Mutating a nanobody against PTS lactose transporter subunit IIA

The target was PTS lactose transporter subunit IIA from Oceanobacillus: MEENQQNETPSLEASAFEIIALAGQAKSDTLVALKKVKVDEYEEARKLLKEANDLIVQASSVHLKLLSRLSENSEENLPFLVIHAEDHYSQASYSYELVSELLEIFEQKLSS

The starting nanobody, numbered sequentially along its chain, was: EVQLVESGGGLVQAGGSLRLSCVASGIIDEDGSMAWYRQPPGNERDWVATIFGDRPVYADSVKGRFTVSRDNAKNTLYLQMNSLEPEDTATYYCWDNDEEIWGQGTLVTVSS

Here is the predicted structure of the unmutated complex.
């Protein structure tokens, strides 16, 4: 039986849980920011989006290192947990981009 | 060049508290990501919490009981552990995501 070795980096499973947590918080902050846009609280929305972006950047760092490990070390089956983590990361990234654009559109068009 | 040294582990009764410290012996990026992991006996290293700048994120199993923080002036990462349960028994490791290094670990044993 061949066990995966934790040589120098966190396991795939541990990294996946971290990505899910970071992305989940970023998505939550992004959705709260959208609620602030709905009530014309653009500065508060911007602060929440900044916080969400920082979380997404951190999740991206973990995600890239996870992908690098997969390409270097083995031709293993991709665990479902890693696929789930990528879904959360993608959802958070997309939500952030969309709400950021919505903030700019509504602030520019409604505050003029 | 950077080394991480954990301390503060020991034997504690269920329901008790401990504070772990992780001191970096070099210059670390204060904007970087540091994390706590734990390895229960006979198991893989599980993710516990990450702090990015001053923004903590936690695994579900410790949320509300553990608090991660950092003191950049002292190059120290902290983990305050409250309401400890026997399931929290593990060797706790500090991880620097940017330098990709582990500390040597500190053993926490929670007795019932």
């Amino acid at each position: 039986m061949e066990e995966n070795q934790q040589n120098e980096t966190p396991s795939l499973e541990a990294s996946a849980f971290e990505i899910i947590a970071l992305a989940g918080q970023a998505k939550s902050d992004t959705l709260v920011a959208l609620k602030k846009v709905k009530v014309d609280e653009y500065e508060e929305a911007r602060k929440l989006l900044k916080e969400a972006n920082d979380l997404i950047v951190q999740a991206s760092s973990v995600h890239l290192k996870l992908l690098s490990r997969l390409s270097e070390n083995s031709e293993e089956n991709l665990p479902f947990l890693v696929i789930h983590a990528e879904d959360h990361y993608s959802q958070a990234s997309y939500s952030y981009e969309l709400v950021s654009e919505l903030l700019e559109i509504f602030e520019q068009k409604l505050s003029s | 060049e950077v080394q991480l040294v954990e301390s503060g582990g020991g034997l504690v009764q269920a329901g008790g508290s401990l504070r772990l410290s992780c001191v970096a012996s070099g210059i670390i990026d204060e904007d970087g990501s540091m994390a706590w992991y734990r390895q229960p006996p006979g198991n893989e290293r599980d993710w516990v919490a990450t702090i990015f700048g001053d923004r903590p994120v936690y695994a579900d199993s410790v949320k509300g009981r553990f608090t991660v923080s950092r003191d950049n002036a002292k190059n120290t990462l902290y983990l305050q552990m409250n309401s400890l349960e026997p399931e929290d028994t593990a060797t706790y490791y500090c991880w620097d995501n940017d330098e990709e290094i582990w500390g040597q670990g500190t053993l926490v044993t929670v007795s019932s």

All structures and changes in binding described here were computed, not measured.

What R55->H did, in essence, was leave predicted binding as it was. In the binder's CDR2, R55 had formed a salt bridge with target D54 while lying near the like charge of target K50. Histidine rested against target E51 and L55 instead, so the lost attraction may have been offset by new packing and less repulsion. The starting design remained the parent.

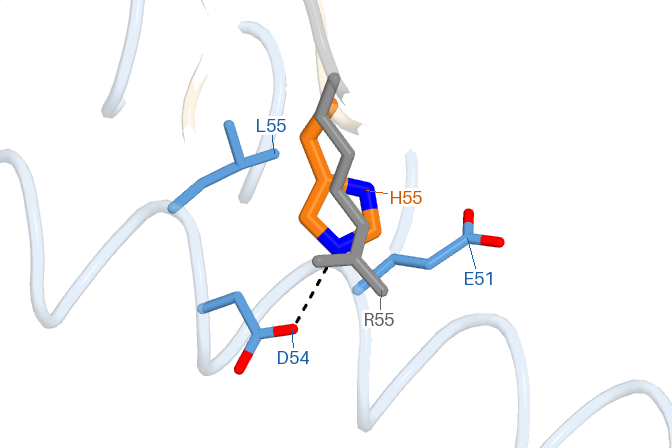
R55->H is shown with target E51, D54 and L55, with the old side chain in gray, the new one in orange and target residues in blue. Here and below, any dashes link polar atoms that lie close in one sampled model; the discussion ignores those that don't recur across predictions.

The next mutant carried F52->Y + V57->I + Y58->L, and its predicted binding was weaker than the parent's. Within CDR2, Y52 kept the phenylalanine's contacts with target D54 and Q58, I57 reached target Q25 as well as A21 and L22, and L58 lost a marginal contact with target A21. These small differences did not explain the decline.

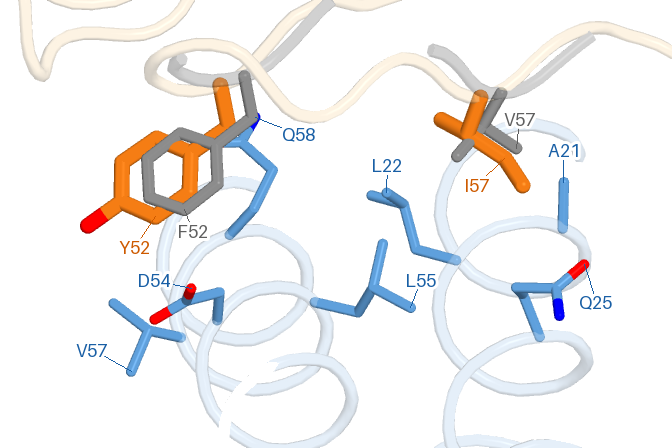
V57->I and F52->Y are shown with target A21, L22, Q25, D54 and Q58.

S33->Q + T50->V + D98->K appeared highly detrimental to modelled binding. In the parent, S33 in CDR1 had hydrogen-bonded to target Q58 and T50 in CDR2 to target E18, while D98 in CDR3 only grazed target K65. The mutant could not be placed reliably on the target. Valine resembles threonine in shape but lacks its hydroxyl, which made the bond to E18 one plausible casualty.

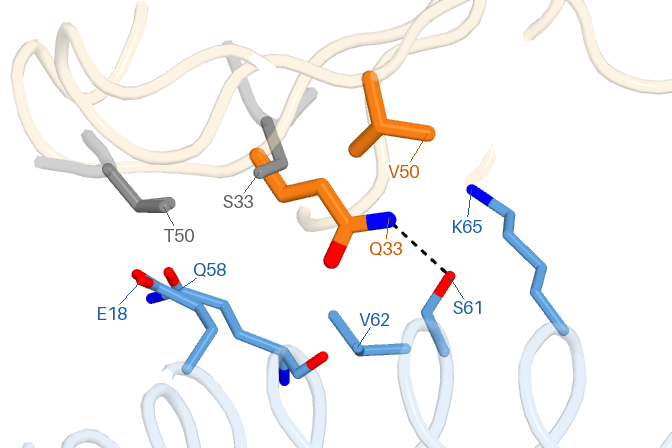
S33->Q and T50->V are shown with target E18, Q58, S61, V62 and K65.

With S33->P + R55->Y + V57->I, predicted affinity worsened. P33 touched target Q58 without the serine's hydrogen bond, Y55 traded the salt bridge to target D54 for packing against Q25 and L55, and I57 also reached those two target residues. The added packing apparently did not repay the lost polar interactions.

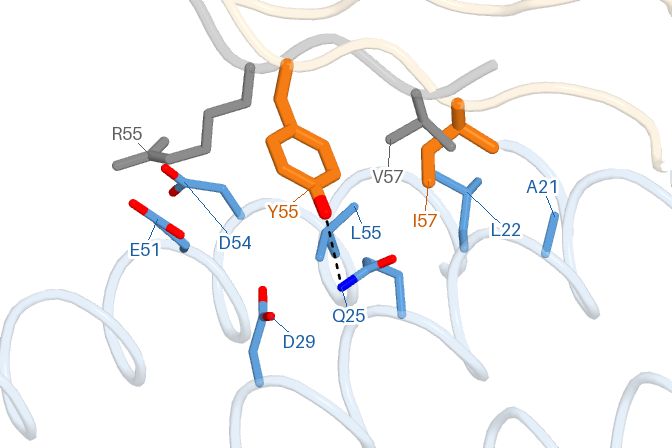
V57->I and R55->Y are shown with target A21, L22, Q25, D54 and L55.

The effect of P56->T was to boost predicted binding. Neither residue at this CDR2 position made lasting contact with the target, and the neighboring R55 stopped packing against target D54, so the contacts offered no explanation. Replacing a rigid proline may have let the loop settle differently. This mutant became the parent.

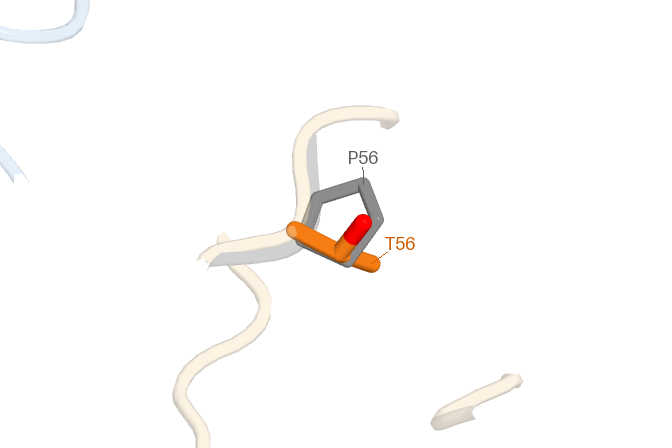
P56->T is shown, with no target residue near enough to be drawn.

When F52->Y was assessed alone, computed binding was weaker than the parent's. In this parent, F52 lay against target L22, D54, L55 and Q58, whereas tyrosine kept only D54 and Q58. Binder Y37 gained a hydrogen bond to target E18 and binder R55 a salt bridge to target E51, but these did not compensate. The added hydroxyl probably suited this partly hydrophobic patch poorly.

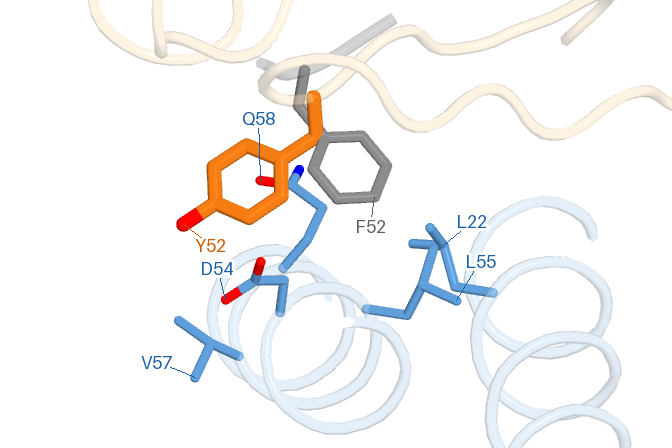
F52->Y is shown with target L22, D54, L55 and Q58.

D29->S + T56->G + N97->R appeared inconsequential for predicted binding. Binder positions 29 and 56 stayed off the target. In CDR3, N97 had hydrogen-bonded to target K65, and arginine replaced that link with a salt bridge to target E18. The exchange may have been even, or the loss of T56 may have masked a gain. The parent was retained.

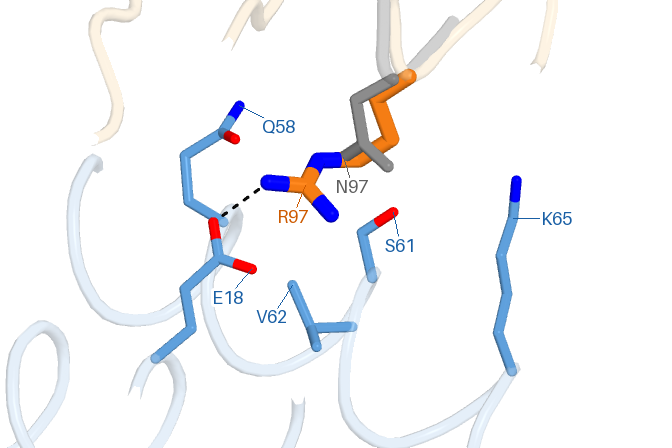
N97->R is shown with target E18, Q58, S61, V62 and K65.

After T50->I, predicted affinity worsened sharply, and no dependable bound structure emerged. Isoleucine is bulkier than threonine and cannot supply its hydrogen bond to target E18. As a single mutation, it implicated binder position 50 directly and suggested that the target's carboxylate needed a small polar partner there.

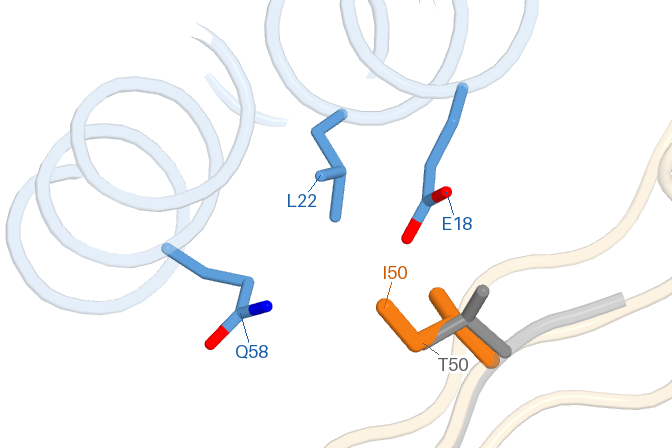
T50->I is shown with target E18, L22 and Q58.

What D29->T + G53->R + N97->R did was strengthen predicted binding. Where glycine had made no regular contact, R53 in CDR2 packed against target D54 and formed a salt bridge with it, despite the nearby target K50. R97 gave up the asparagine's bonds to target K65 but paired with E18, hydrogen-bonded to Q58 and lay against V62. Binder T29 stayed off the target, and binder F52 lost contact with target L22 and L55. Matching arginines to acidic residues probably drove the gain, although this mutant could not apportion the credit. It became the parent.

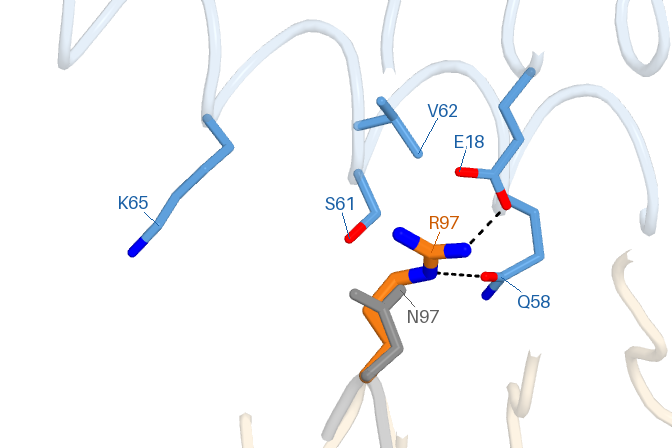
N97->R is shown among target E18, Q58, S61, V62 and K65.

The G32->I + D98->N + E99->R mutant was predicted to bind on par with the parent. None of these CDR1 and CDR3 positions engaged the target before or after, which may be why even a charge reversal was tolerated. Binder E44 no longer sat near the like charge of target E13, without evident benefit. The mutations were not kept.

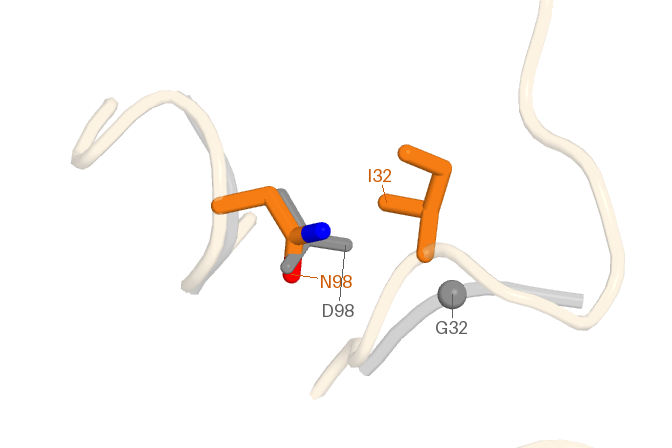
G32->I and D98->N are shown, with no target residue near enough to be drawn.

T50->K + F52->T + W95->M appeared severely detrimental to computed binding. Together they removed the hydroxyl that bonded to target E18, the ring that covered target D54 and Q58, and the CDR3 tryptophan that lay on target loop residues T9 and P10. Lysine might in principle pair with E18, but the mutant's placement was too uncertain to establish any new contacts.

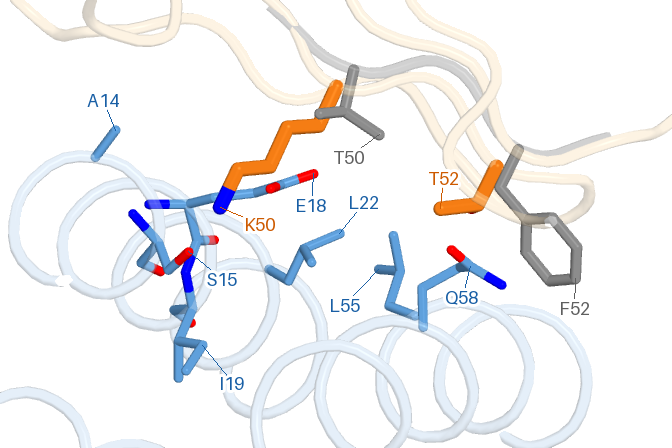
F52->T and T50->K are overlaid on the parent's pose, with target A14, E18, L22, L55 and Q58.

With E30->D, predicted affinity was maintained. The mutation shortened a CDR1 side chain and preserved its charge, and neither version held a contact with the target. The parent stayed the same.

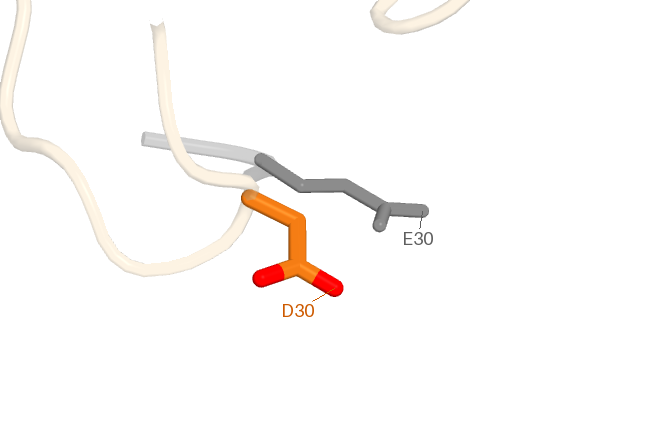
E30->D is shown, with no target residue near enough to be drawn.

The effect of R53->I was to reduce predicted binding. Isoleucine still touched target D54, and binder F52 regained target L55, but the salt bridge was gone. This suggested that the arginine's attraction to D54 outweighed its repulsion from target K50, and that packing alone was no substitute.

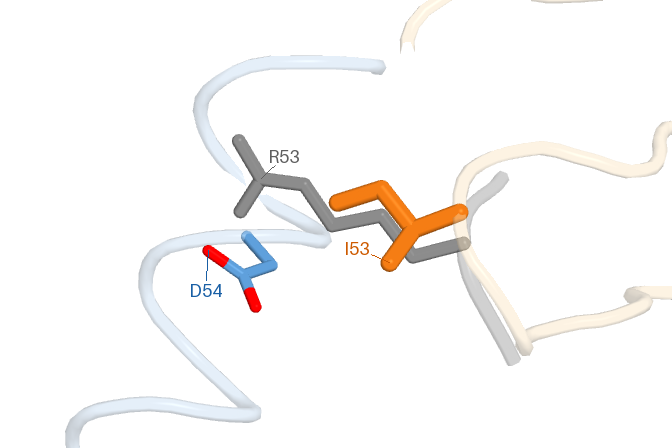
R53->I is shown with target D54.

For V57->A + Y58->W + R97->K, modelled binding was far weaker than the parent's, and the nanobody shifted on the target. The smaller A57 kept target L22 but lost A21, which W58 merely brushed, as tyrosine had. K97 preserved the salt bridge to target E18 but lost Q58 and V62. Thinner contacts in both CDR2 and CDR3 may have loosened the fit.

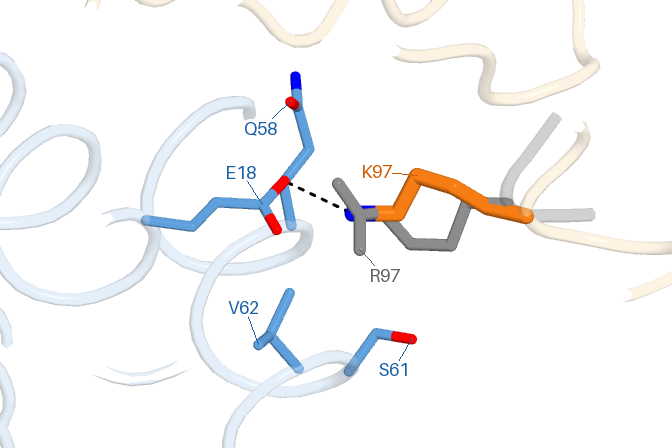
R97->K is shown with target E18, Q58, S61 and V62.

R53->Y + Y58->D + R97->K appeared detrimental to predicted binding. Y53 lay against target D54 without a salt bridge, D58 scarcely reached target A21, and binder F52 picked up target L55. K97 again held only target E18. Lysine seemed unable to reproduce the wider contacts of arginine's guanidinium group, although that mutation was never tested alone.

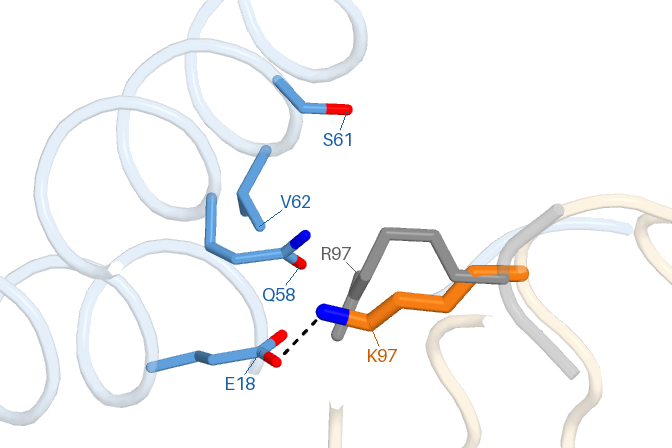
R97->K is shown beside target E18, Q58, S61 and V62.

After F52->K + V57->W + W95->N, predicted affinity fell steeply, and no trustworthy model of the complex emerged. In the parent, F52 had rested on target D54 and Q58, V57 on target A21 and L22, and W95 on target T9 and P10. Replacing two aromatic side chains with polar ones while enlarging the valine probably spoiled the fit, but no single mutation could be blamed.

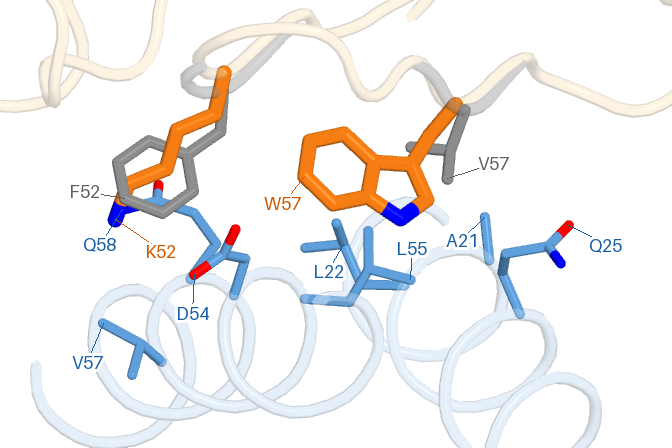
V57->W and F52->K are overlaid on the parent's pose, with target A21, L22, Q25, D54 and Q58.

What S33->D did was greatly reduce predicted binding. Aspartate still hydrogen-bonded to target Q58, but the binding position moved and binder R97 lost its own bond to that glutamine. A larger, negatively charged side chain may have disturbed the polar network around target Q58 and E18. The parent was retained.

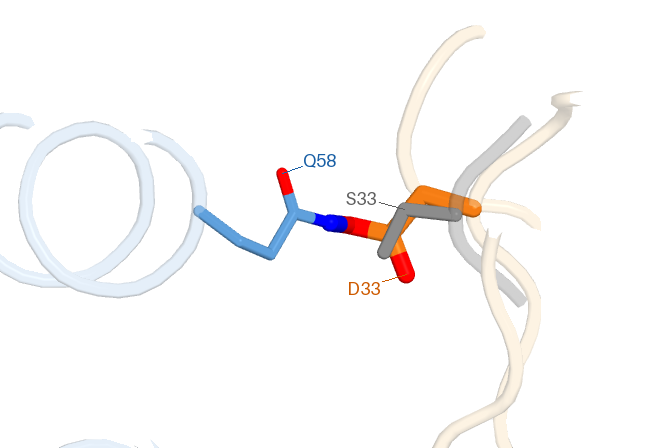
S33->D is shown with target Q58.

The best design carried D29->T + G53->R + P56->T + N97->R. It had a confidently modelled interface and was predicted to bind far better than the starting nanobody. Its sequence was: EVQLVESGGGLVQAGGSLRLSCVASGIITEDGSMAWYRQPPGNERDWVATIFRDRTVYADSVKGRFTVSRDNAKNTLYLQMNSLEPEDTATYYCWDRDEEIWGQGTLVTVSS

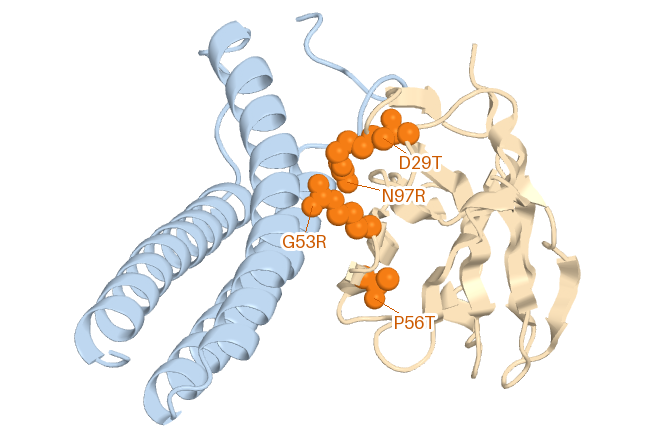
The final complex is shown with the target in pale blue, the binder in pale orange and the side chains that differ from the start as orange spheres.

The predictions favored a binder that met the acidic residues of the target's helices with arginines: R53 for target D54, R55 for target D29 and E51, and R97 for target E18, with further contacts to Q58 and V62. Of these, position 55 had tolerated histidine in the starting design. The predictions also favored small hydroxyl side chains at binder S33 and T50, facing target Q58 and E18, and threonine over proline at binder position 56. Packing came from phenylalanine at binder position 52, valine at 57 and tryptophan at 95, supported by the unmutated framework residues Y37, W47 and W102, while binder E100 paired with target K65. The changes to avoid, on these predictions, were removing the hydroxyl at binder position 50, adding one to the ring at 52, placing an acid at 33, replacing the arginine at 53 with an uncharged residue, and changing several packing residues at once.